# Mutating a minibinder against ATP synthase subunit delta

The target was ATP synthase subunit delta from Williamsoniiplasma, possibly just one domain of it.

Target sequence: MILKESVIESWGDALKRIAIETKQIDRFVTEATVIIDALKDKEDFVKILAIRSLGFEATKKEIIDQTFTKTGVNEYFINAFKILCDENTFNYARVILKNMRKKLLDFHNIIYGVAWSTKPLTQTQMDAMQSKLTKKFNKEIHLVNKIDLSLIGGVMIIIANHVFDGSIKGQIDQLHNQILIKK

The site was mostly helical, with hydrophobic residues such as Phe45, Ile48, Ile63 and Phe68 and polar ones such as Glu31, Asp44 and Glu62. A 92-residue minibinder met it with its second and third helices.

Starting binder: MRRRRRRRRREELEEFVEFLEELEKNGKFNAKEMLELEEEFAEELDDDDDFDDEENELIERARKMLQKMFKFLFQVVFGKDLKKEYERKKGQ

Modelled complex:
Amino acid sequence: MILKESVIESWGDALKRIAIETKQIDRFVTEATVIIDALKDKEDFVKILAIRSLGFEATKKEIIDQTFTKTGVNEYFINAFKILCDENTFNYARVILKNMRKKLLDFHNIIYGVAWSTKPLTQTQMDAMQSKLTKKFNKEIHLVNKIDLSLIGGVMIIIANHVFDGSIKGQIDQLHNQILIKK
Amino acid sequence: MRRRRRRRRREELEEFVEFLEELEKNGKFNAKEMLELEEEFAEELDDDDDFDDEENELIERARKMLQKMFKFLFQVVFGKDLKKEYERKKGQ
Repeated sequence: MILKESVIESWGDALKRIAIETKQIDRFVTEATVIIDALKDKEDFVKILAIRSLGFEATKKEIIDQTFTKTGVNEYFINAFKILCDENTFNYARVILKNMRKKLLDFHNIIYGVAWSTKPLTQTQMDAMQSKLTKKFNKEIHLVNKIDLSLIGGVMIIIANHVFDGSIKGQIDQLHNQILIKK
Repeated sequence: MRRRRRRRRREELEEFVEFLEELEKNGKFNAKEMLELEEEFAEELDDDDDFDDEENELIERARKMLQKMFKFLFQVVFGKDLKKEYERKKGQ
């Protein structure tokens, strides 16, 4: 089944409202981020949930329960995933969670961004970057680290309509401090 | 002729079940391979042919094995990655 964009928006709105009503905004954002990342490039596993063979519908529900419930994922995501399996639209799970997350971050006055690097950044490095960006934007910053090997080295931050390239950043303000903030 | 074709089909089902049993025992299977096997199995079942009781037992056995192996892949392979990601983010 192909979902219209308006249906994806409705899914995101519904999950956003539940997060607000149950006072679980931080939890929903965190768990959505984990699941979005875990499902990246997992097309084969999404296809397993699209199998329509006789008797497999119960198996899909068991997969959802055994896979997600044991990790402590909230019950509303579990129920949503089961509905998506029933409708054969689990391939939209990532985009629905991204929609909900964006809505929750906008509601919470949080700016979402990506820190691209060639190697995984440490928590200390991530915290330092988020702190500096919070001062610059005067808003709470949420960065996700992603890997891009085409970068020779350093860190490129993409947030809102801004790009902070390590080489460009060094030239303007932090050239002399580049060694001290290289993490 | 139909008796000969039916015997050949039954032997193919037996071989398929034995193949699945070997894959499960060795633990050397992945999601892509299992999706391909399930697709081929489902295509063979789309015939309008009537299956006899022995064939139906083999079909159900293969179905249960495929379901078990898919559950294993999700719970053990994908679930392990999900649990690692969840614990990493929770520690933040």

All structures and outcomes here came from computational prediction, and none was measured in a lab. Mutations always refer to the binder.

## p.Leu82Phe

Leu82, in the third helix, packed against the target's Ile35, Ala38, Thr67, Phe68 and Thr71. This candidate's predicted binding outperformed the starting design's, so it became the best design so far. Phenylalanine gave up Thr67 but reached Val34 and Val73, and the binder's Tyr86 gained a hydrogen bond to the backbone of target Gly72. The larger ring probably filled this hydrophobic patch better.

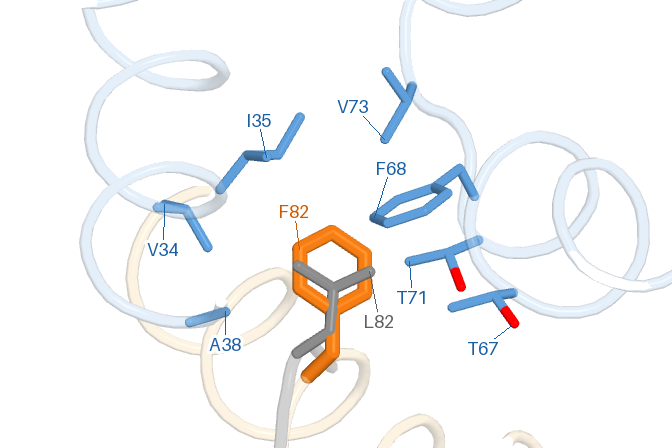
The p.Leu82Phe site, with the old side chain gray, the new one orange, and target residues including Val34, Ile35, Phe68 and Val73 blue. The close-ups each come from a single predicted structure, whose polar contacts are dashed; the description keeps to bonds found in a majority of the models.

## p.Lys71Arg

Lys71, also in the third helix, lay against target Thr59 and Ile63 and formed a salt bridge with Glu62. Arginine was predicted to leave the binder just as able to bind as the best design so far, and was not kept. It preserved those contacts and added packing on Glu62, suggesting that either long, positive side chain served.

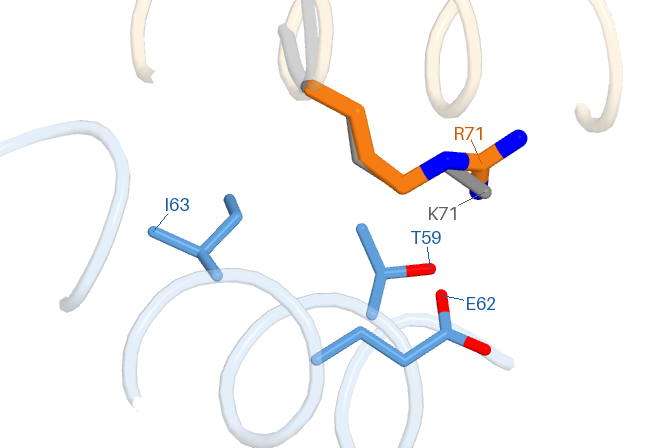
The p.Lys71Arg site with target Thr59, Glu62 and Ile63.

## p.Tyr86Trp

Tyr86, late in the third helix, packed on target Glu31, Thr71, Gly72 and Val73, hydrogen bonding to Glu31 and the Gly72 backbone. With tryptophan, the binder was expected to bind about as strongly as the best design so far, so tyrosine stayed. The new ring kept the packing, added Val34 and hydrogen bonded to the Thr71 backbone instead, apparently an even trade.

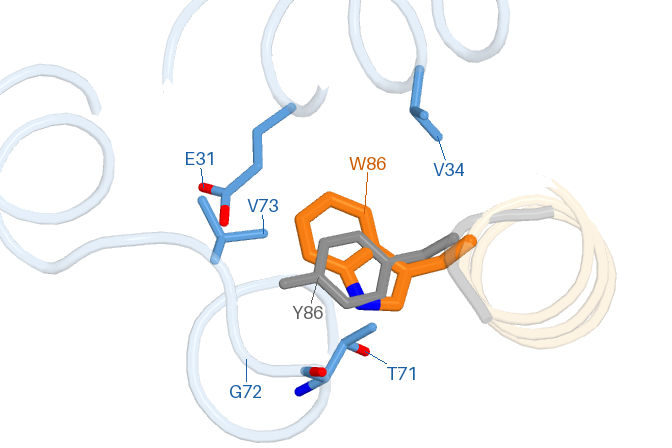
The p.Tyr86Trp site with target Glu31, Val34, Thr71, Gly72 and Val73.

## p.Arg63Lys

Arg63, in the third helix, rested on target Leu54 and hydrogen bonded to its backbone. With lysine, the modelled grip was about the same as that of the best design so far, and arginine remained. Lysine only grazed Leu54, so that loop contact probably contributed little.

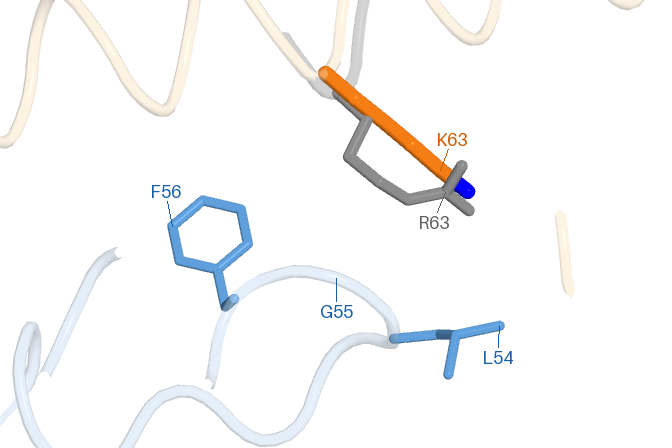
The p.Arg63Lys site with target Leu54, Gly55 and Phe56.

## p.Tyr86Arg

This candidate replaced the tyrosine that spanned target Glu31 and the loop at Gly72 and Val73. Once arginine was in the sequence, predicted affinity fell below that of the best design so far, and the mutation was dropped. Arginine touched Val34 and Thr71 but lost Glu31, Gly72 and Val73. Like tryptophan, it hydrogen bonded to the Thr71 backbone, so the missing aromatic packing was the likelier problem.

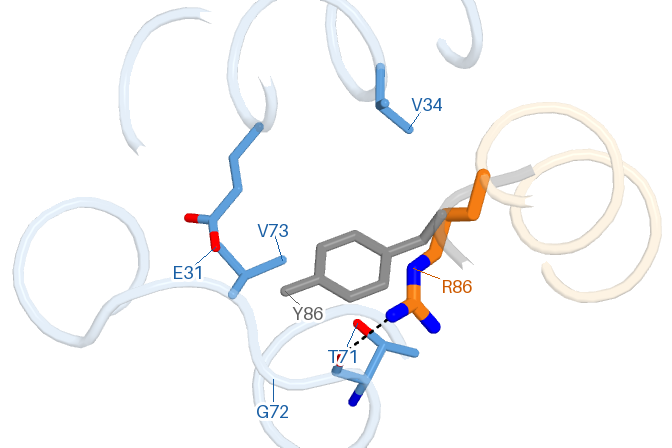
The p.Tyr86Arg site with target Glu31, Val34, Thr71, Gly72 and Val73.

## p.Phe78Asp

Phe78, in the third helix, nestled among target Ala38, Leu39, Lys42, Phe45, Thr67 and Phe68. This candidate's computed binding underperformed the best design so far by a wide margin, and it was discarded. Aspartate retained only Phe45. A short, charged side chain probably left this largely oily pocket underfilled and was costly to strip of water.

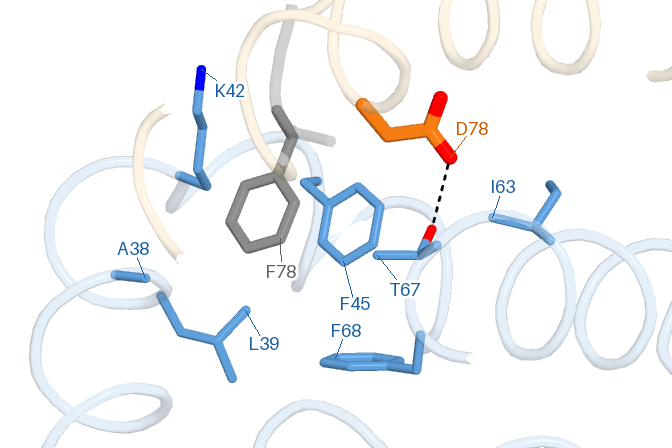
The p.Phe78Asp site with target residues including Leu39, Lys42, Phe45 and Phe68.

## p.Glu38Gly

Glu38, in the second helix, packed on target Ile51 and hydrogen bonded to Ser53. Glycine was predicted to leave the binder as able to bind as the best design so far, and was not adopted. It made only glancing contact, but the binder's Glu39 picked up Ile51 while its Phe41 and Ala42 met target Leu54, perhaps compensating.

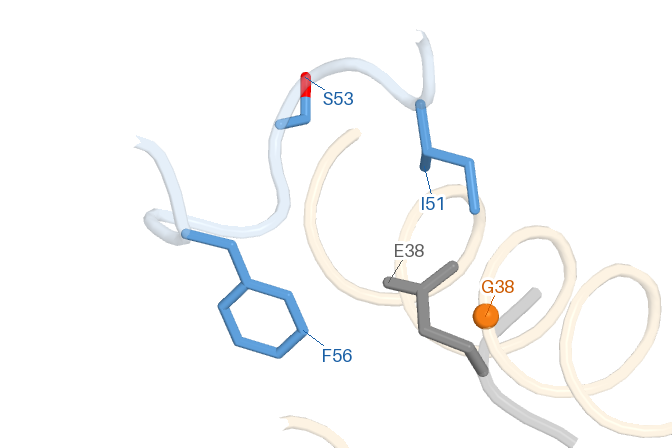
The p.Glu38Gly site with target Ile51, Ser53 and Phe56.

## p.Glu38Leu

Here leucine replaced the same glutamate beside target Ile51 and Ser53. The binder was expected to bind less strongly than the best design so far, so glutamate stayed. Leucine packed on Phe56 instead, and the binder's Leu35 lost target Asp44 and Ile51. Since glycine was tolerated, the missing hydrogen bond was an unlikely explanation on its own; leucine may have shifted the helix unfavorably.

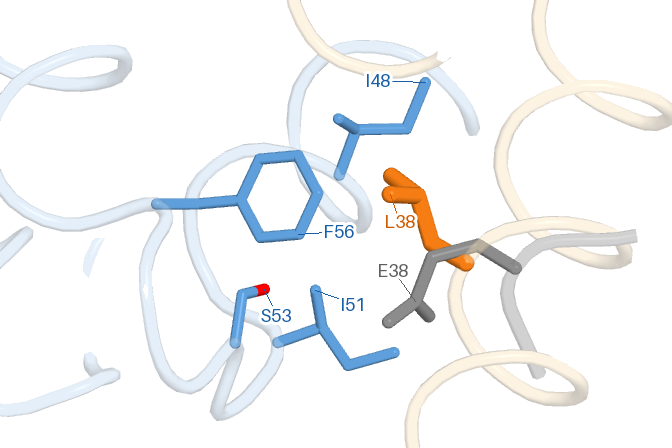
The p.Glu38Leu site with target Ile48, Ile51, Ser53 and Phe56.

## p.Glu85Pro

Glu85, in the third helix, only brushed target Val34. With proline, the modelled grip was far worse than that of the best design so far, and the candidate was rejected. Proline packed on Val34, but binder residues Phe78, Phe82 and Tyr86 lost, respectively, target Phe68, Val73 and the hydrogen bond to Glu31. Lacking a backbone amide hydrogen, proline probably distorted the helix carrying those rings.

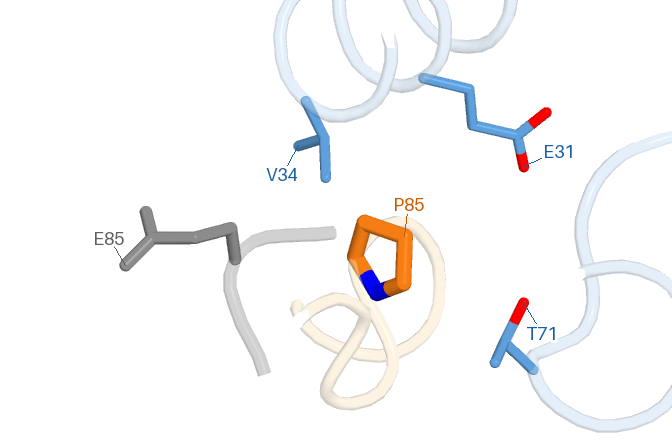
The p.Glu85Pro site with target Glu31, Val34 and Thr71, and the old binder laid onto the new pose.

## p.Phe78Gly

This mutation removed the ring seated among target Leu39, Phe45, Phe68 and their neighbors. Predicted affinity was far lower than for the best design so far, so phenylalanine stayed. Glycine made no lasting target contact. Together with the aspartate result, this suggested that losing the ring was damaging even without adding a charge.

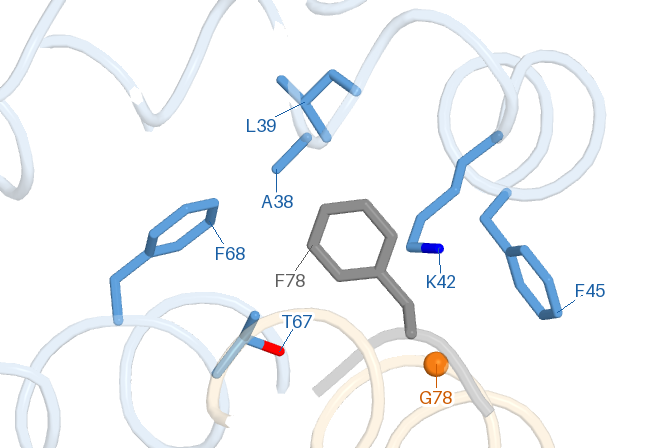
The p.Phe78Gly site with target Ala38, Leu39, Lys42, Phe45, Thr67 and Phe68.

## p.Gln75Met

Gln75, in the third helix, made marginal contact with target Gln66. This candidate's predicted binding paralleled that of the best design so far, and it was not carried forward. Methionine settled against Gln66, but covering a polar residue at the interface's edge probably offered little.

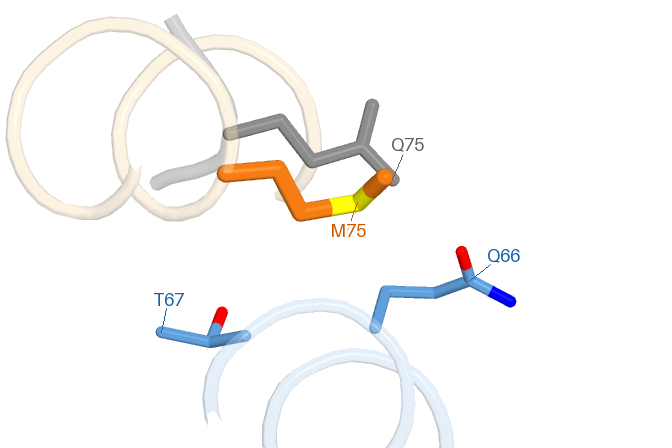
The p.Gln75Met site with target Gln66 and Thr67.

## p.Phe74Gly

Phe74, in the third helix, packed against target Phe45, Ile48, Leu49, Ile63 and Thr67. Glycine was predicted to leave the binder less able to bind than the best design so far, and was dropped. Only faint contacts with Phe45, Ile63 and Thr67 survived, likely leaving a hydrophobic cavity.

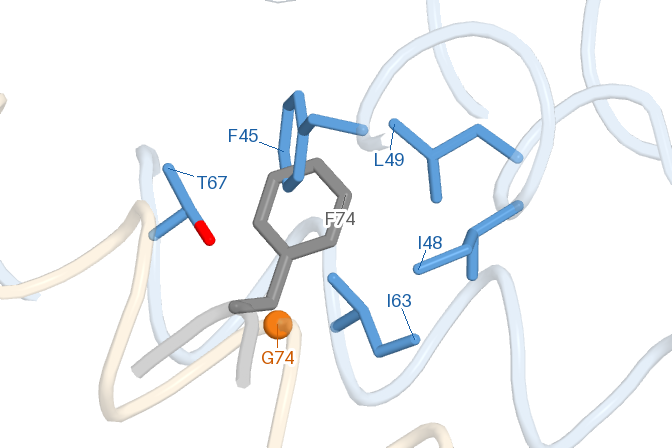
The p.Phe74Gly site with target Phe45, Ile48, Leu49, Ile63 and Thr67.

## p.Leu35Val

Leu35, in the second helix, lay across target Asp44, Lys47, Ile48 and Ile51. With valine, the binder was expected to bind just as strongly as the best design so far, and leucine was retained. Valine reached only Lys47 and Ile48, while the binder's Lys32 took up Asp44. A smaller hydrophobic residue apparently sufficed.

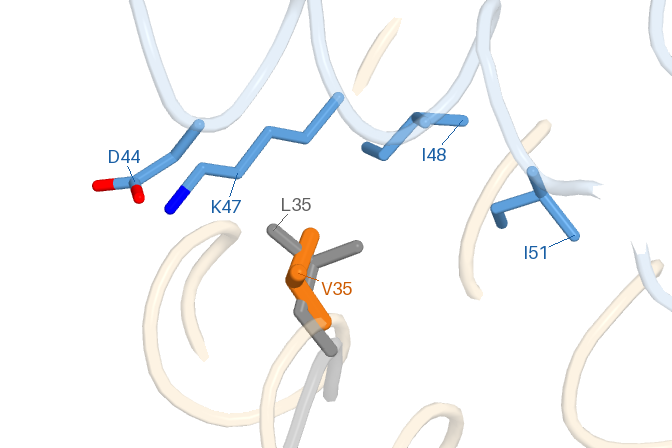
The p.Leu35Val site with target Asp44, Lys47, Ile48 and Ile51.

## p.Phe82Asn

Phe82 covered target Val34, Ile35, Ala38, Phe68, Thr71 and Val73. With asparagine, the computed grip was much worse than that of the best design so far, and the mutation was discarded. Asparagine held no stable contact with the target. Being small and polar, it presumably could not replace the hydrophobic packing that leucine or phenylalanine supplied.

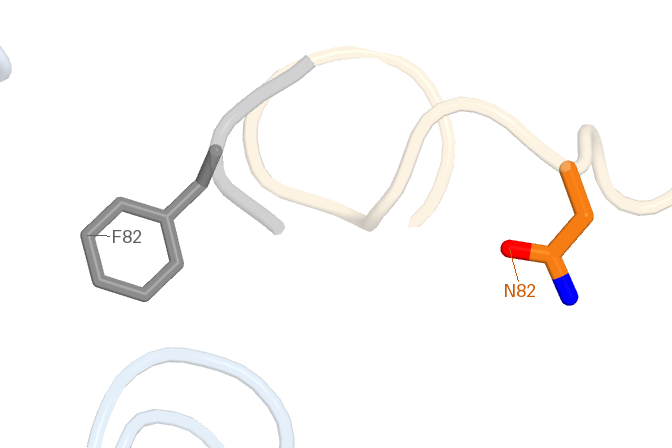
The p.Phe82Asn site, with the old binder laid onto the new pose and no target residue close enough to draw.

## p.Lys32Asp

Lys32, in the second helix, scarcely reached target Asp44. With aspartate in the sequence, predicted affinity was essentially unchanged from the best design so far, and lysine stayed. The mutation put like charges close together, but water may have screened the repulsion at this peripheral position.

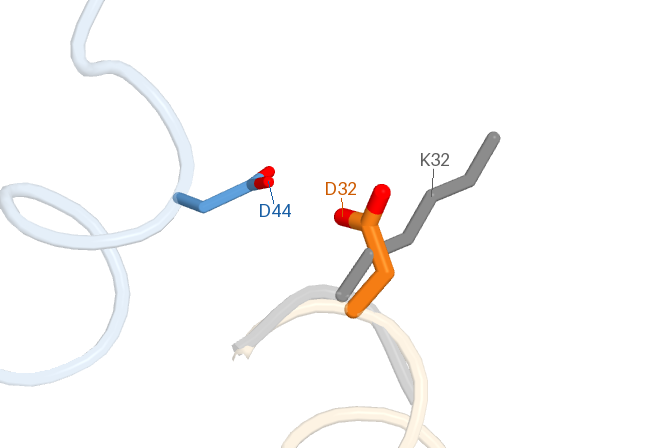
The p.Lys32Asp site with target Asp44.

## p.Phe74Trp

This candidate enlarged the ring sitting among target Phe45, Ile48, Leu49, Ile63 and Thr67. Its predicted binding outperformed the best design so far, and it was kept. Tryptophan preserved those contacts, reached Phe68 and hydrogen bonded to the Phe45 backbone. The pocket apparently had room for a larger ring and a partner for the indole NH.

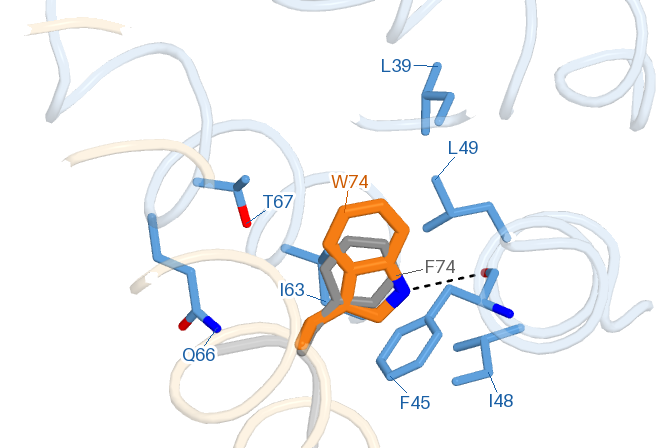
The p.Phe74Trp site with target residues including Phe45, Ile48, Leu49, Ile63 and Thr67.

## The resulting design

The best design overall carried p.Leu82Phe and p.Phe74Trp. It was predicted to bind better than the starting design, with a confidently modelled interface.

Final binder: MRRRRRRRRREELEEFVEFLEELEKNGKFNAKEMLELEEEFAEELDDDDDFDDEENELIERARKMLQKMFKFLWQVVFGKDFKKEYERKKGQ

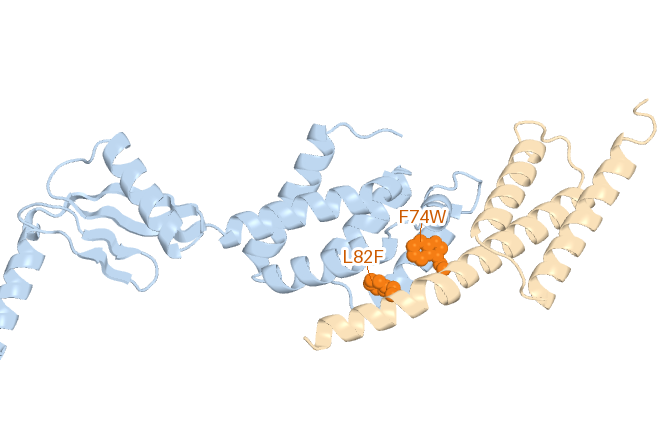
The whole final complex, with the target pale blue, the binder pale orange and the side chains that differ from the start as orange spheres.

## What this target wants from a binder

The predictions favored a row of aromatic side chains along the binder's third helix. Tryptophan suited position 74, beside target Phe45 and Ile63. Phenylalanine suited both position 78, against Leu39 and Phe68, and position 82, against Val34 and Val73. At position 86, near target Glu31, tyrosine and tryptophan served equally.

Elsewhere the models were more permissive, accepting lysine or arginine at binder positions 63 and 71, leucine or valine at 35, and the mutations tried at 32 and 75. They disfavored glycine at 74, glycine or aspartate at 78, asparagine at 82, arginine at 86, leucine at 38, and proline at 85 within the helix that carried the aromatic row.